# Reshaping an antibody against a cyclic nucleotide-binding domain

The starting design is an antibody Fv set against strands and loops of a cyclic nucleotide-binding domain-containing protein from Cyanobacteriota.

Target: MLTTVERLLFVRRVPIFKELRDDFIVRLASVMDELEFPTNYTIFQAGDEGRSLYIVVSGKVKVHIGNQQLAVFPKGESFGEMSVFDAQPRSASATTLEACECLELTQEQLYEAIDETPEIAVNIIGILSRRIRELNEKINAIAAKN

Starting design: VH: QVQLQQSGAELVRPGTSVKISCKASGYSLTKRVIGWVKQRPGHGLEWIGDIFSHNGKTNYNEKFKGKATLTADTSSSTAYMQLSSLTSEDSAVYFCATAYKGEEYWGQGTTLTVSS VL: DIQMTQSSSSFSVSLGDRTTITCKASEDIDQDLAWFQQKPGNAPRLLISGDNDKQTGVPSRFSGSGSGKDYTLSITSLQTEDVATYYCQQYYEGTRTFGGGTKLEIK

Backbone model:
């Protein structure tokens, strides 16, 4: 568990919260749940209902479909945001590669943050755009091998 | 100090049920995953399943579906495993475990003896 | 189900020697493997997971290696406190299976 000060400093540096006002960072840091997972724990599976995204405080989380790894998210990275926005089941599974601590950001908390600071939505769009480009790179690499 | 304290040894009859507890001290079990492992002499270790105390989500080894039921009581920081329809094959030591600050902690084990 | 085989159930080793414990998976587990140590009367202790990620307090003489189906735990310069039973565990894609265990004894 992070101390109150450690949590504030961590949340301030999370990319999706760039441009968030300090008073709202304090509020988010006070209300987000800090969750702990052992190694090799599946936080959610593809097809699950889910209305939270997660931010890695420590450890690493892989996102995958079956045995196909799509990405690995270390400290400071977030995952699980698509189901929060499109209201669809989880598109992939998220499994810890080591013991992890995560902050949970619920849909309600995220939408409140966006209402306060719309730039958060732009930041998330930027992250998703980068991830789409990375997936296109992987698809092209697979096609080149075949 | 972080500890997991399990309930004491049980001697029970076949066909009955038993409920083993796992209580955290020095921290809360809320927002954590509690795993359960079975150990029989000659059979080594078997993963039974786990429960995420935050939302009650469970995962079970297929072998233990219908045998084990995992629950958690966040107000008492206690996780529970109920074993039903006991047979001699359920005689074993049962362990609970959780992660805390990136480290894994285990209970001391609970010996279950199923005897007619 | 992925089965994990530890071919040696026990063997004796001299103090200070290097020893290795092997573990074979029935299918490729992509390094999703953990090593546990257990002393009599105690709970298992996680030593190493994944690509040689050691837990806090695990001595540097312990290391893990392997890929695909074949994995090893190495102990260099064996100490008296290393006498224990060692289990591998696969955790590939949400399933978990332990090997049968390998007991180390002192000659």
């Amino acid at each position: 568990m992070l101390t109150t000060v450690e949590r504030l400093l961590f949340v301030r540096r999370v990319p999706i919260f760039k441009e968030l006002r300090d008073d709202f960072i304090v509020r988010l840091a006070s209300v987000m749940d800090e969750l702990e997972f052992p190694t090799n724990y599946t936080i959610f599976q593809a097809g699950d209902e889910g209305r939270s995204l997660y931010i890695v405080v420590s450890g690493k989380v892989k996102v995958h479909i079956g045995n196909q790894q799509l990405a690995v998210f270390p400290k400071g990275e977030s995952f699980g945001e698509m189901s929060v926005f499109d209201a669809q089941p989880r598109s992939a599974s998220a499994t810890t590669l080591e013991a992890c601590e995560c902050l949970e950001l619920t849909q309600e908390q995220l939408y409140e943050a966006i209402d306060e600071t719309p730039e958060i939505a732009v930041n998330i769009i930027g992250i998703l755009s980068r991830r789409i480009r990375e997936l296109n790179e992987k698809i092209n690499a697979i096609a080149a091998k075949n | 100090q972080v500890q997991l304290q399990q309930s004491g040894a049980e001697l029970v009859r076949p066909g009955t049920s038993v409920k083993i507890s796992c209580k955290a001290s020095g921290y809360s079990l809320t927002k954590r995953v509690i795993g359960w492992v079975k150990q029989r002499p000659g059979h080594g270790l078997e993963w039974i399943g786990d429960i995420f105390s935050h939302n009650g989500k469970t995962n079970y080894n297929e072998k233990f579906k219908g045998k084990a039921t995992l629950t958690a009581d966040t107000s008492s920081s206690t996780a529970y495993m109920q074993l039903s329809s006991l047979t001699s094959e359920d005689s074993a030591v049962y362990f609970c475990a959780t992660a805390y600050k990136g480290e894994e902690y285990w209970g001391q084990g609970t010996t279950l003896t199923v005897s007619s | 189900d992925i089965q994990m085989t530890q071919s040696s159930s026990s063997f004796s080793v001299s103090l200070g020697d290097r020893t290795t414990i092997t573990c074979k998976a029935s299918e490729d587990i992509d390094q999703d493997l953990a090593w546990f140590q257990q002393k009599p009367g105690n709970a298992p202790r996680l030593l190493i997971s994944g690509d040689n990620d050691k837990q806090t307090g695990v001595p540097s003489r312990f290391s893990g290696s392997g890929s695909g189906k074949d994995y090893t735990l190495s102990i260099t310069s064996l100490q008296t406190e290393d006498v224990a039973t060692y289990y591998c565990q696969q955790y590939y894609e949400g399933t978990r299976t332990f090997g049968g265990g390998t007991k180390l004894e002192i000659k």

H: and L: mark the antibody's heavy and light chains, and unprefixed residues belong to the target. Numbering is sequential along each chain.

H:Val33 rests against Pro38 and Tyr41, and H:Phe52 against Leu35 and Phe37. H:Lys31 and H:Arg32 form salt bridges with Asp33 and Glu36, while CDR-L3 hydrogen-bonds to Thr39 and Asn40.

All structures and interface rankings here are computed predictions, not measurements. Each candidate is compared with the parent sequence, the best so far, and replaces it only by ranking higher.

## H: phenylalanine 52 to tyrosine

Problem: What does adding a hydroxyl in CDR-H2 do?

Solution: The candidate ranks lower and has no reliable pose. The original ring lies against Leu35 and Phe37, a nonpolar patch that may offer a hydroxyl no partner.

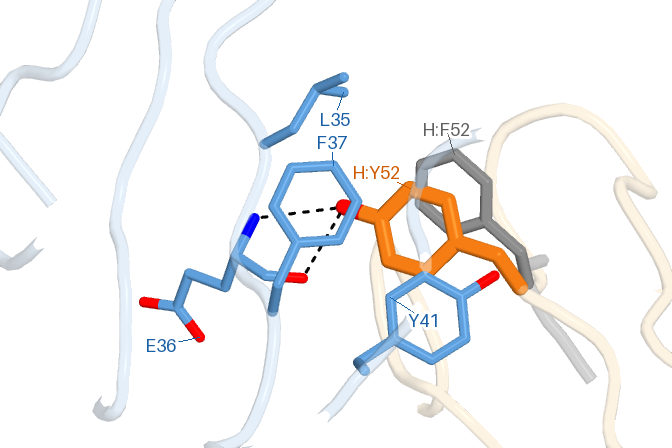
H: phenylalanine 52 (gray) to tyrosine (orange), with target Leu35 and Phe37 (blue). Only one of the repeated predictions is pictured each time, with dashes for its possible hydrogen bonds; the description keeps to bonds found in a majority of the models.

## H: valine 33 to tyrosine

Problem: How does an aromatic ring fare at this CDR-H1 position?

Solution: It ranks far lower. Valine fits against Pro38 and Tyr41, where tyrosine is plausibly too bulky, though its placement is uncertain.

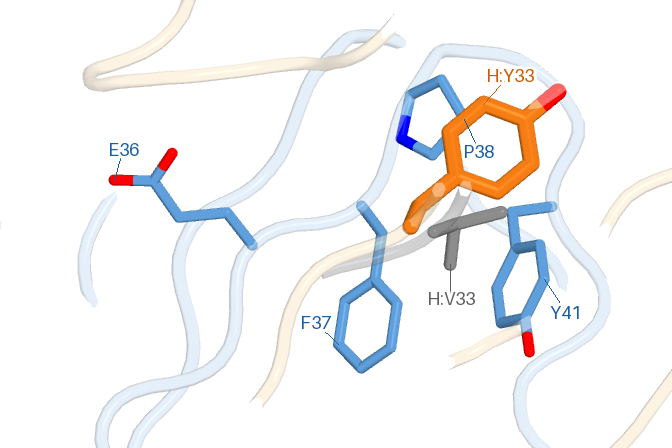
H: valine 33 to tyrosine, beside Pro38 and Tyr41.

## H: tyrosine 100 to phenylalanine; L: glutamate 93 to arginine

Problem: What if CDR-H3 sheds a hydroxyl and CDR-L3 reverses a charge?

Solution: The ranking is about the same. Either ring only grazes Glu36. L:Arg93 keeps the hydrogen bond to the Asn67 backbone, although it approaches the similarly charged Lys62.

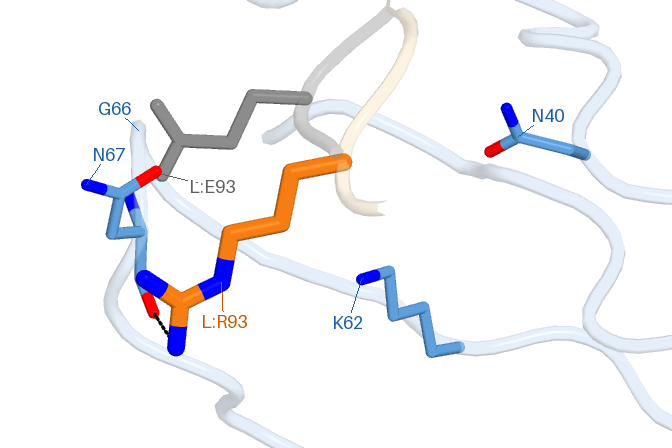
L: glutamate 93 to arginine, near Lys62 and Asn67.

## H: lysine 57 to proline; L: glycine 94 to valine

Problem: Do stiffer residues suit CDR-H2 and CDR-L3?

Solution: This pair ranks far lower, without a dependable pose. Proline cannot reproduce lysine's salt bridge to Asp48, and either change could distort its loop.

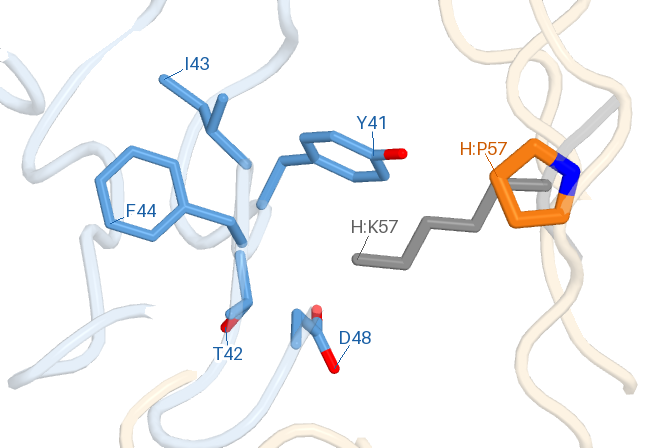
H: lysine 57 to proline, overlaid on the parent's pose near Thr42 and Asp48.

## H: arginine 32 to threonine, valine 33 to leucine, glycine 102 to tyrosine; L: arginine 96 to phenylalanine

Problem: What follows from these changes across three loops?

Solution: The result ranks far lower, and its contacts are uncertain. The arginines that held Glu36 and the Thr39–Asn40 backbone are gone, but no single change can be blamed.

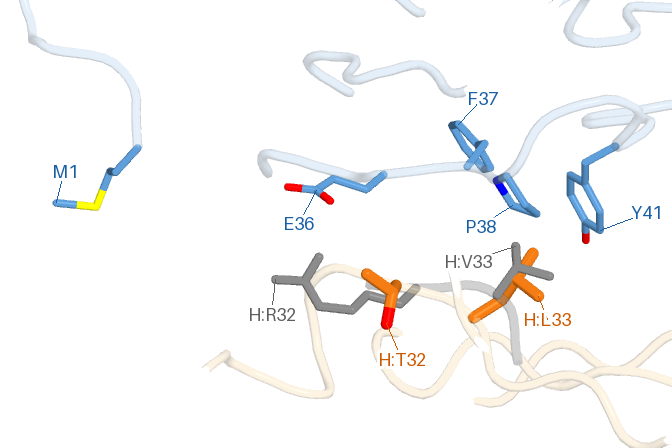
H: valine 33 to leucine and arginine 32 to threonine, near Glu36 and Pro38.

## H: aspartate 50 to glutamine; L: glutamate 93 to tyrosine

Problem: What happens when CDR-H2 and CDR-L3 each exchange an acid for a neutral residue?

Solution: The candidate ranks far lower. The acids touched Tyr41 and Gly66–Asn67, respectively. With no trustworthy new pose, the contacts leave the drop unexplained.

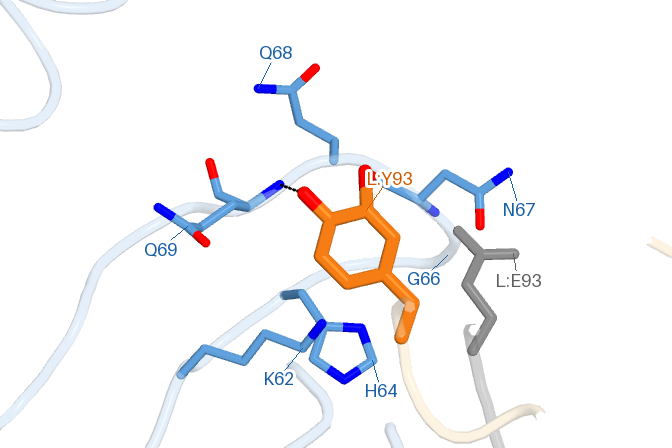
L: glutamate 93 to tyrosine, near Gly66 and Asn67.

## L: arginine 96 to threonine

Problem: Does a short polar residue suit this CDR-L3 position?

Solution: Threonine ranks lower and cannot be placed reliably. It probably lacks the reach for arginine's hydrogen bonds to the Thr39 and Asn40 backbone.

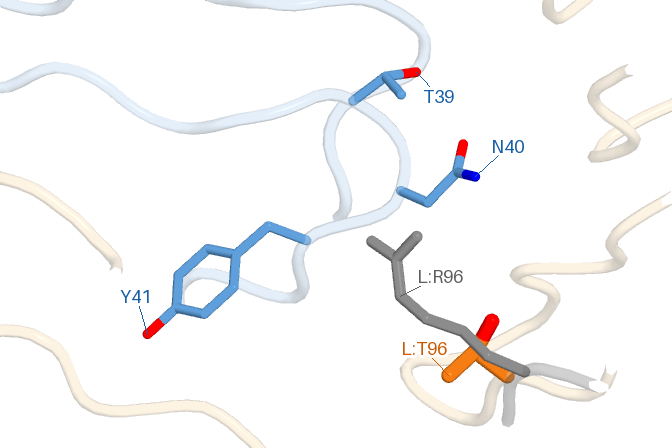
L: arginine 96 to threonine, beside Thr39 and Asn40.

## H: valine 33 to isoleucine

Problem: What difference does one extra carbon make?

Solution: Isoleucine ranks far lower, with an unsettled pose. Together with the tyrosine result, this suggests little spare room against Pro38 and Tyr41, even for similar chemistry.

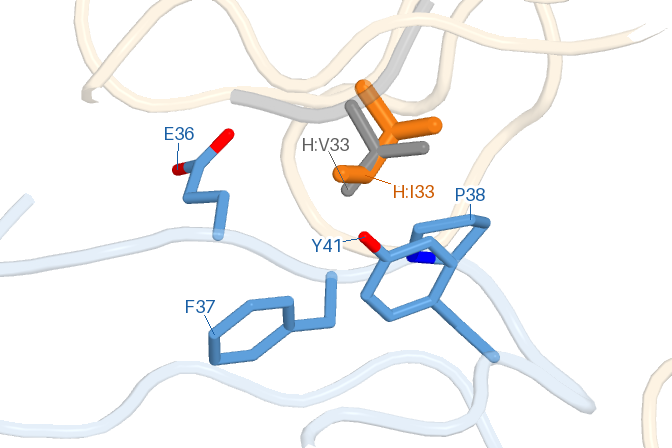
H: valine 33 to isoleucine, beside Pro38 and Tyr41.

## H: aspartate 50 to glutamate, phenylalanine 52 to glutamine; L: glutamate 93 to histidine, arginine 96 to methionine

Problem: How does this reworking of CDR-H2 and CDR-L3 compare?

Solution: It ranks far lower, and no clear pose emerges. Losing both the ring against Leu35 and Phe37 and arginine's hydrogen bonds may contribute.

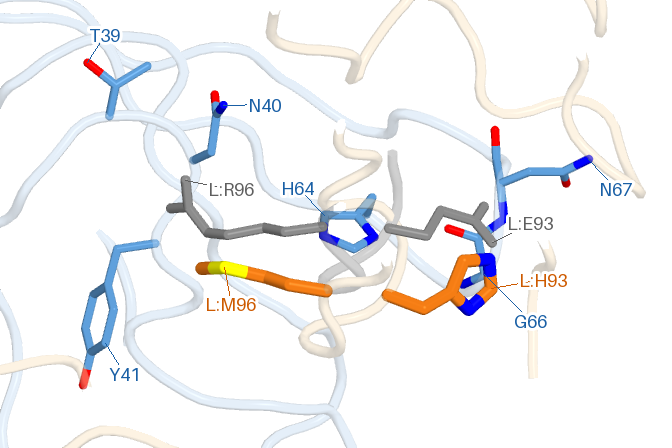
L: glutamate 93 to histidine and arginine 96 to methionine, near Asn40 and Asn67.

## L: glutamate 93 to glycine

Problem: What if this side chain is removed?

Solution: The ranking hardly moves. Contacts with Gly66 and Asn67 disappear, suggesting that they contribute little.

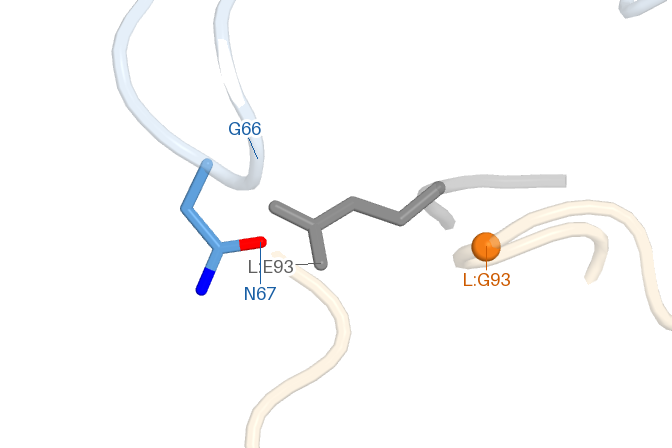
L: glutamate 93 to glycine, near Gly66 and Asn67.

## H: arginine 32 to phenylalanine, valine 33 to isoleucine, phenylalanine 52 to glutamate, histidine 54 to valine

Problem: How do these CDR-H1 and CDR-H2 changes fare together?

Solution: They rank far lower, with no credible pose. Isoleucine was already costly alone. Putting a charge by Leu35 and Phe37 and removing the partners of Glu36 and Glu104 may also hurt.

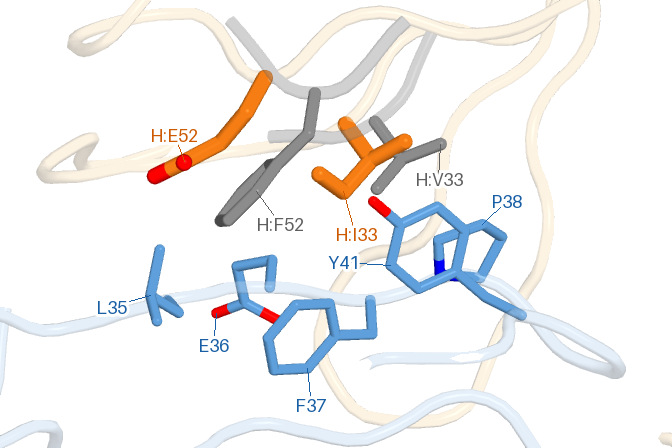
H: valine 33 to isoleucine and phenylalanine 52 to glutamate, near Leu35, Phe37 and Pro38.

## L: tyrosine 91 to glutamine

Problem: What does exchanging a CDR-L3 ring for an amide do?

Solution: The candidate ranks higher and becomes the parent sequence. Tyrosine bonded to Asn40 through its backbone, whereas glutamine uses its side chain, plausibly a better match for this polar loop. L:Asp32 also meets Asn40, and H:Lys57 bonds to the Thr42 backbone.

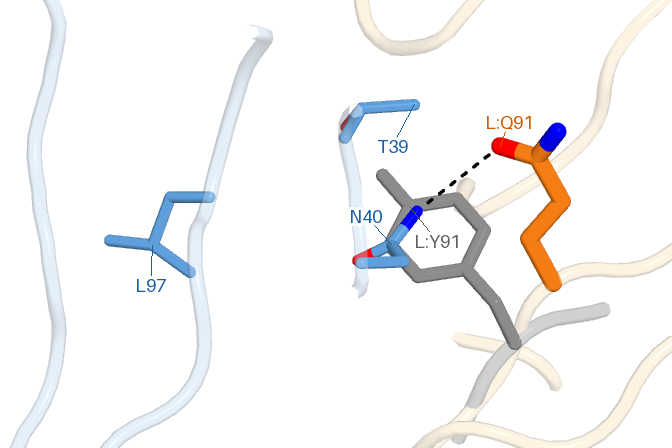
L: tyrosine 91 to glutamine, beside Thr39 and Asn40.

## H: valine 33 to isoleucine, aspartate 50 to asparagine, lysine 57 to glutamate; L: glutamine 91 to threonine

Problem: How does the new parent sequence respond to this set?

Solution: The candidate ranks far lower, its placement unresolved. Isoleucine may again crowd Pro38 and Tyr41, and the side chains bonding to Thr42 and Asn40 are replaced too.

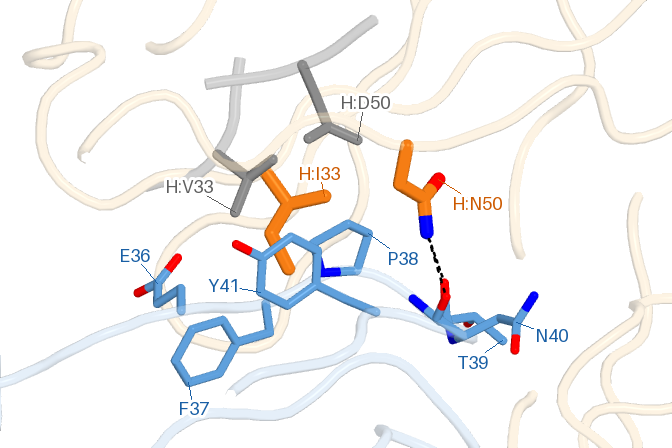
H: valine 33 to isoleucine and aspartate 50 to asparagine, near Pro38 and Tyr41.

## H: arginine 32 to glycine

Problem: What comes of removing this CDR-H1 charge?

Solution: The ranking stays about level. The Glu36 salt bridge goes, perhaps offset as H:Tyr100 settles against Glu36 and joins H:Lys101 in bonding to the Met1 backbone.

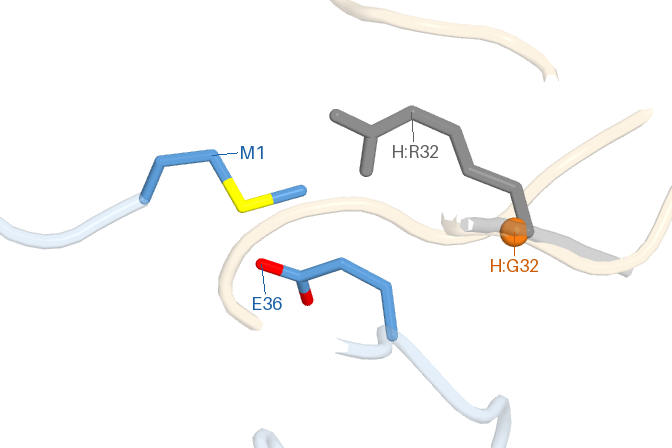
H: arginine 32 to glycine, near Met1 and Glu36.

## H: glycine 102 to phenylalanine

Problem: How does an added ring in CDR-H3 fare?

Solution: It ranks lower. Glycine only brushed Ala99, while phenylalanine lies against Ala99 and Glu101. Meanwhile, H:Lys57 trades its Thr42 bond for a salt bridge to Asp48. These contacts do not clearly explain the decline.

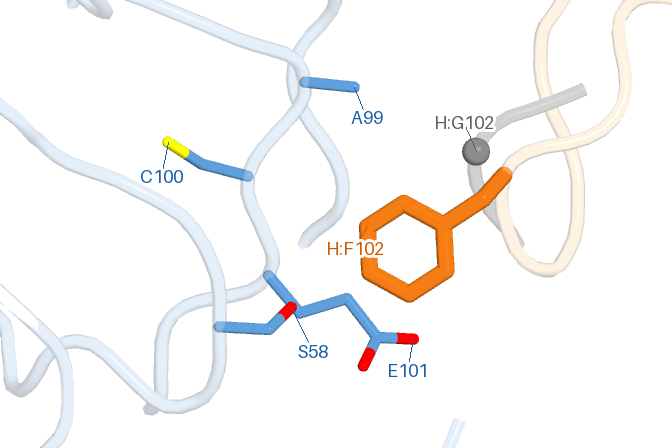
H: glycine 102 to phenylalanine, beside Ala99 and Glu101.

## H: glycine 102 to phenylalanine; L: glycine 94 to glutamate

Problem: What if the same ring comes with an acid in CDR-L3?

Solution: The pair ranks higher, and both changes enter the parent sequence. L:Gly94 scarcely reached Asn40, but L:Glu94 rests against Tyr41 and Thr42, hydrogen-bonding to the latter's backbone and side chain. The pose shifts, with H:Phe102 against Ala99, Cys100 and Glu101. Since the ring alone ranked lower, glutamate makes the difference here, probably by anchoring Thr42. Its effect without the ring is untested.

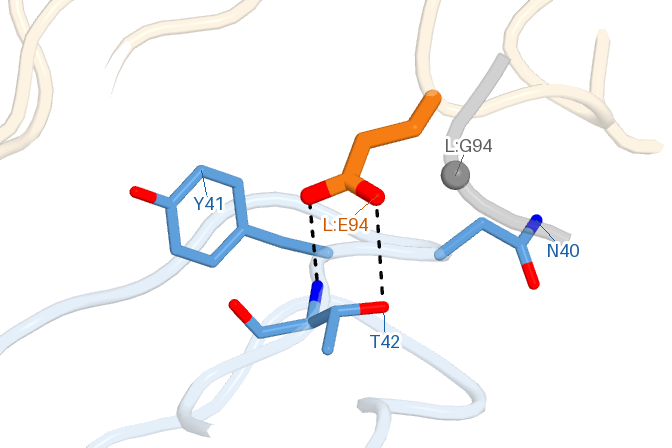
L: glycine 94 to glutamate, beside Tyr41 and Thr42.

## H: lysine 31 to asparagine, arginine 32 to histidine, histidine 54 to lysine, lysine 101 to arginine

Problem: What does redistributing positive charge among the heavy-chain loops do?

Solution: This candidate ranks higher, and all four changes are kept. H:Lys54 forms salt bridges with Asp33 and Glu104, where histidine touched Leu35 and hydrogen-bonded to Glu104. H:Asn31 lies along Asp33 to Leu35 and retains the backbone bond to Glu36, while H:His32 touches Glu36 without the former salt bridge. H:Arg101 exchanges contact with Ala99 for hydrogen bonds to Met1 and Glu36. Better charge pairing may help, but the changes are not tested separately.

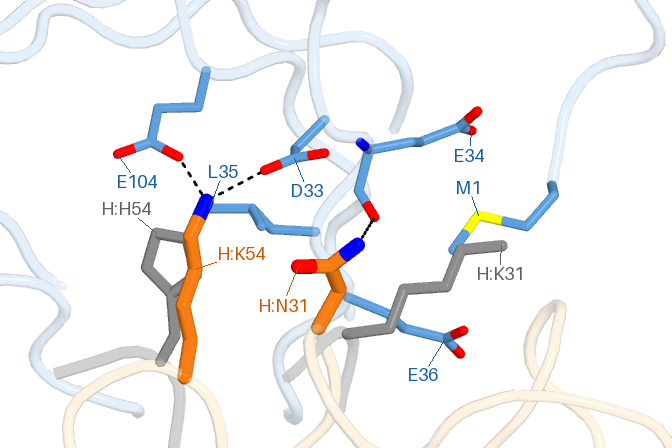
H: lysine 31 to asparagine and histidine 54 to lysine, near Asp33, Glu36 and Glu104.

## The resulting design and what the target favors

This last candidate is the best overall, ranking far higher than the start, with a confidently predicted interface.

Final design: VH: QVQLQQSGAELVRPGTSVKISCKASGYSLTNHVIGWVKQRPGHGLEWIGDIFSKNGKTNYNEKFKGKATLTADTSSSTAYMQLSSLTSEDSAVYFCATAYRFEEYWGQGTTLTVSS VL: DIQMTQSSSSFSVSLGDRTTITCKASEDIDQDLAWFQQKPGNAPRLLISGDNDKQTGVPSRFSGSGSGKDYTLSITSLQTEDVATYYCQQQYEETRTFGGGTKLEIK

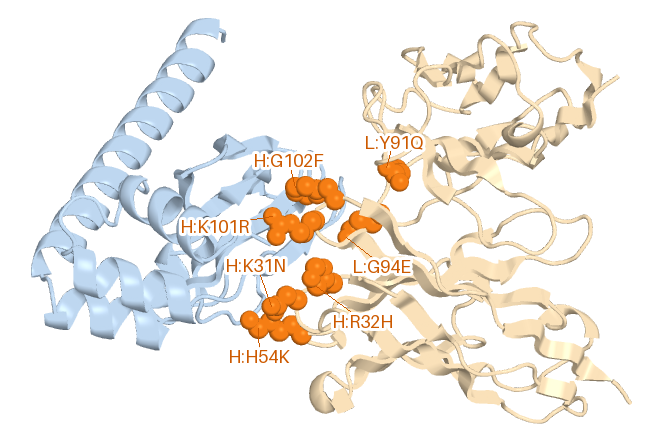
The final complex, with the target pale blue, the binder pale orange and changed side chains as orange spheres.

The predictions favor a closely fitted nonpolar center, with H:Val33 against Pro38 and Tyr41 and H:Phe52 against Leu35 and Phe37. Along the Thr39–Thr42 loop, they favor hydrogen-bonding partners: L:Gln91, L:Glu94 and the long L:Arg96. The best model also places H:Lys54 between Asp33 and Glu104 and holds Glu36 through the binder's backbone, whereas the side chains of H:Arg32 and L:Glu93 appear dispensable.

The predictions argue against enlarging H:Val33, making H:Phe52 more polar, shortening L:Arg96, or adding H:Phe102 without L:Glu94.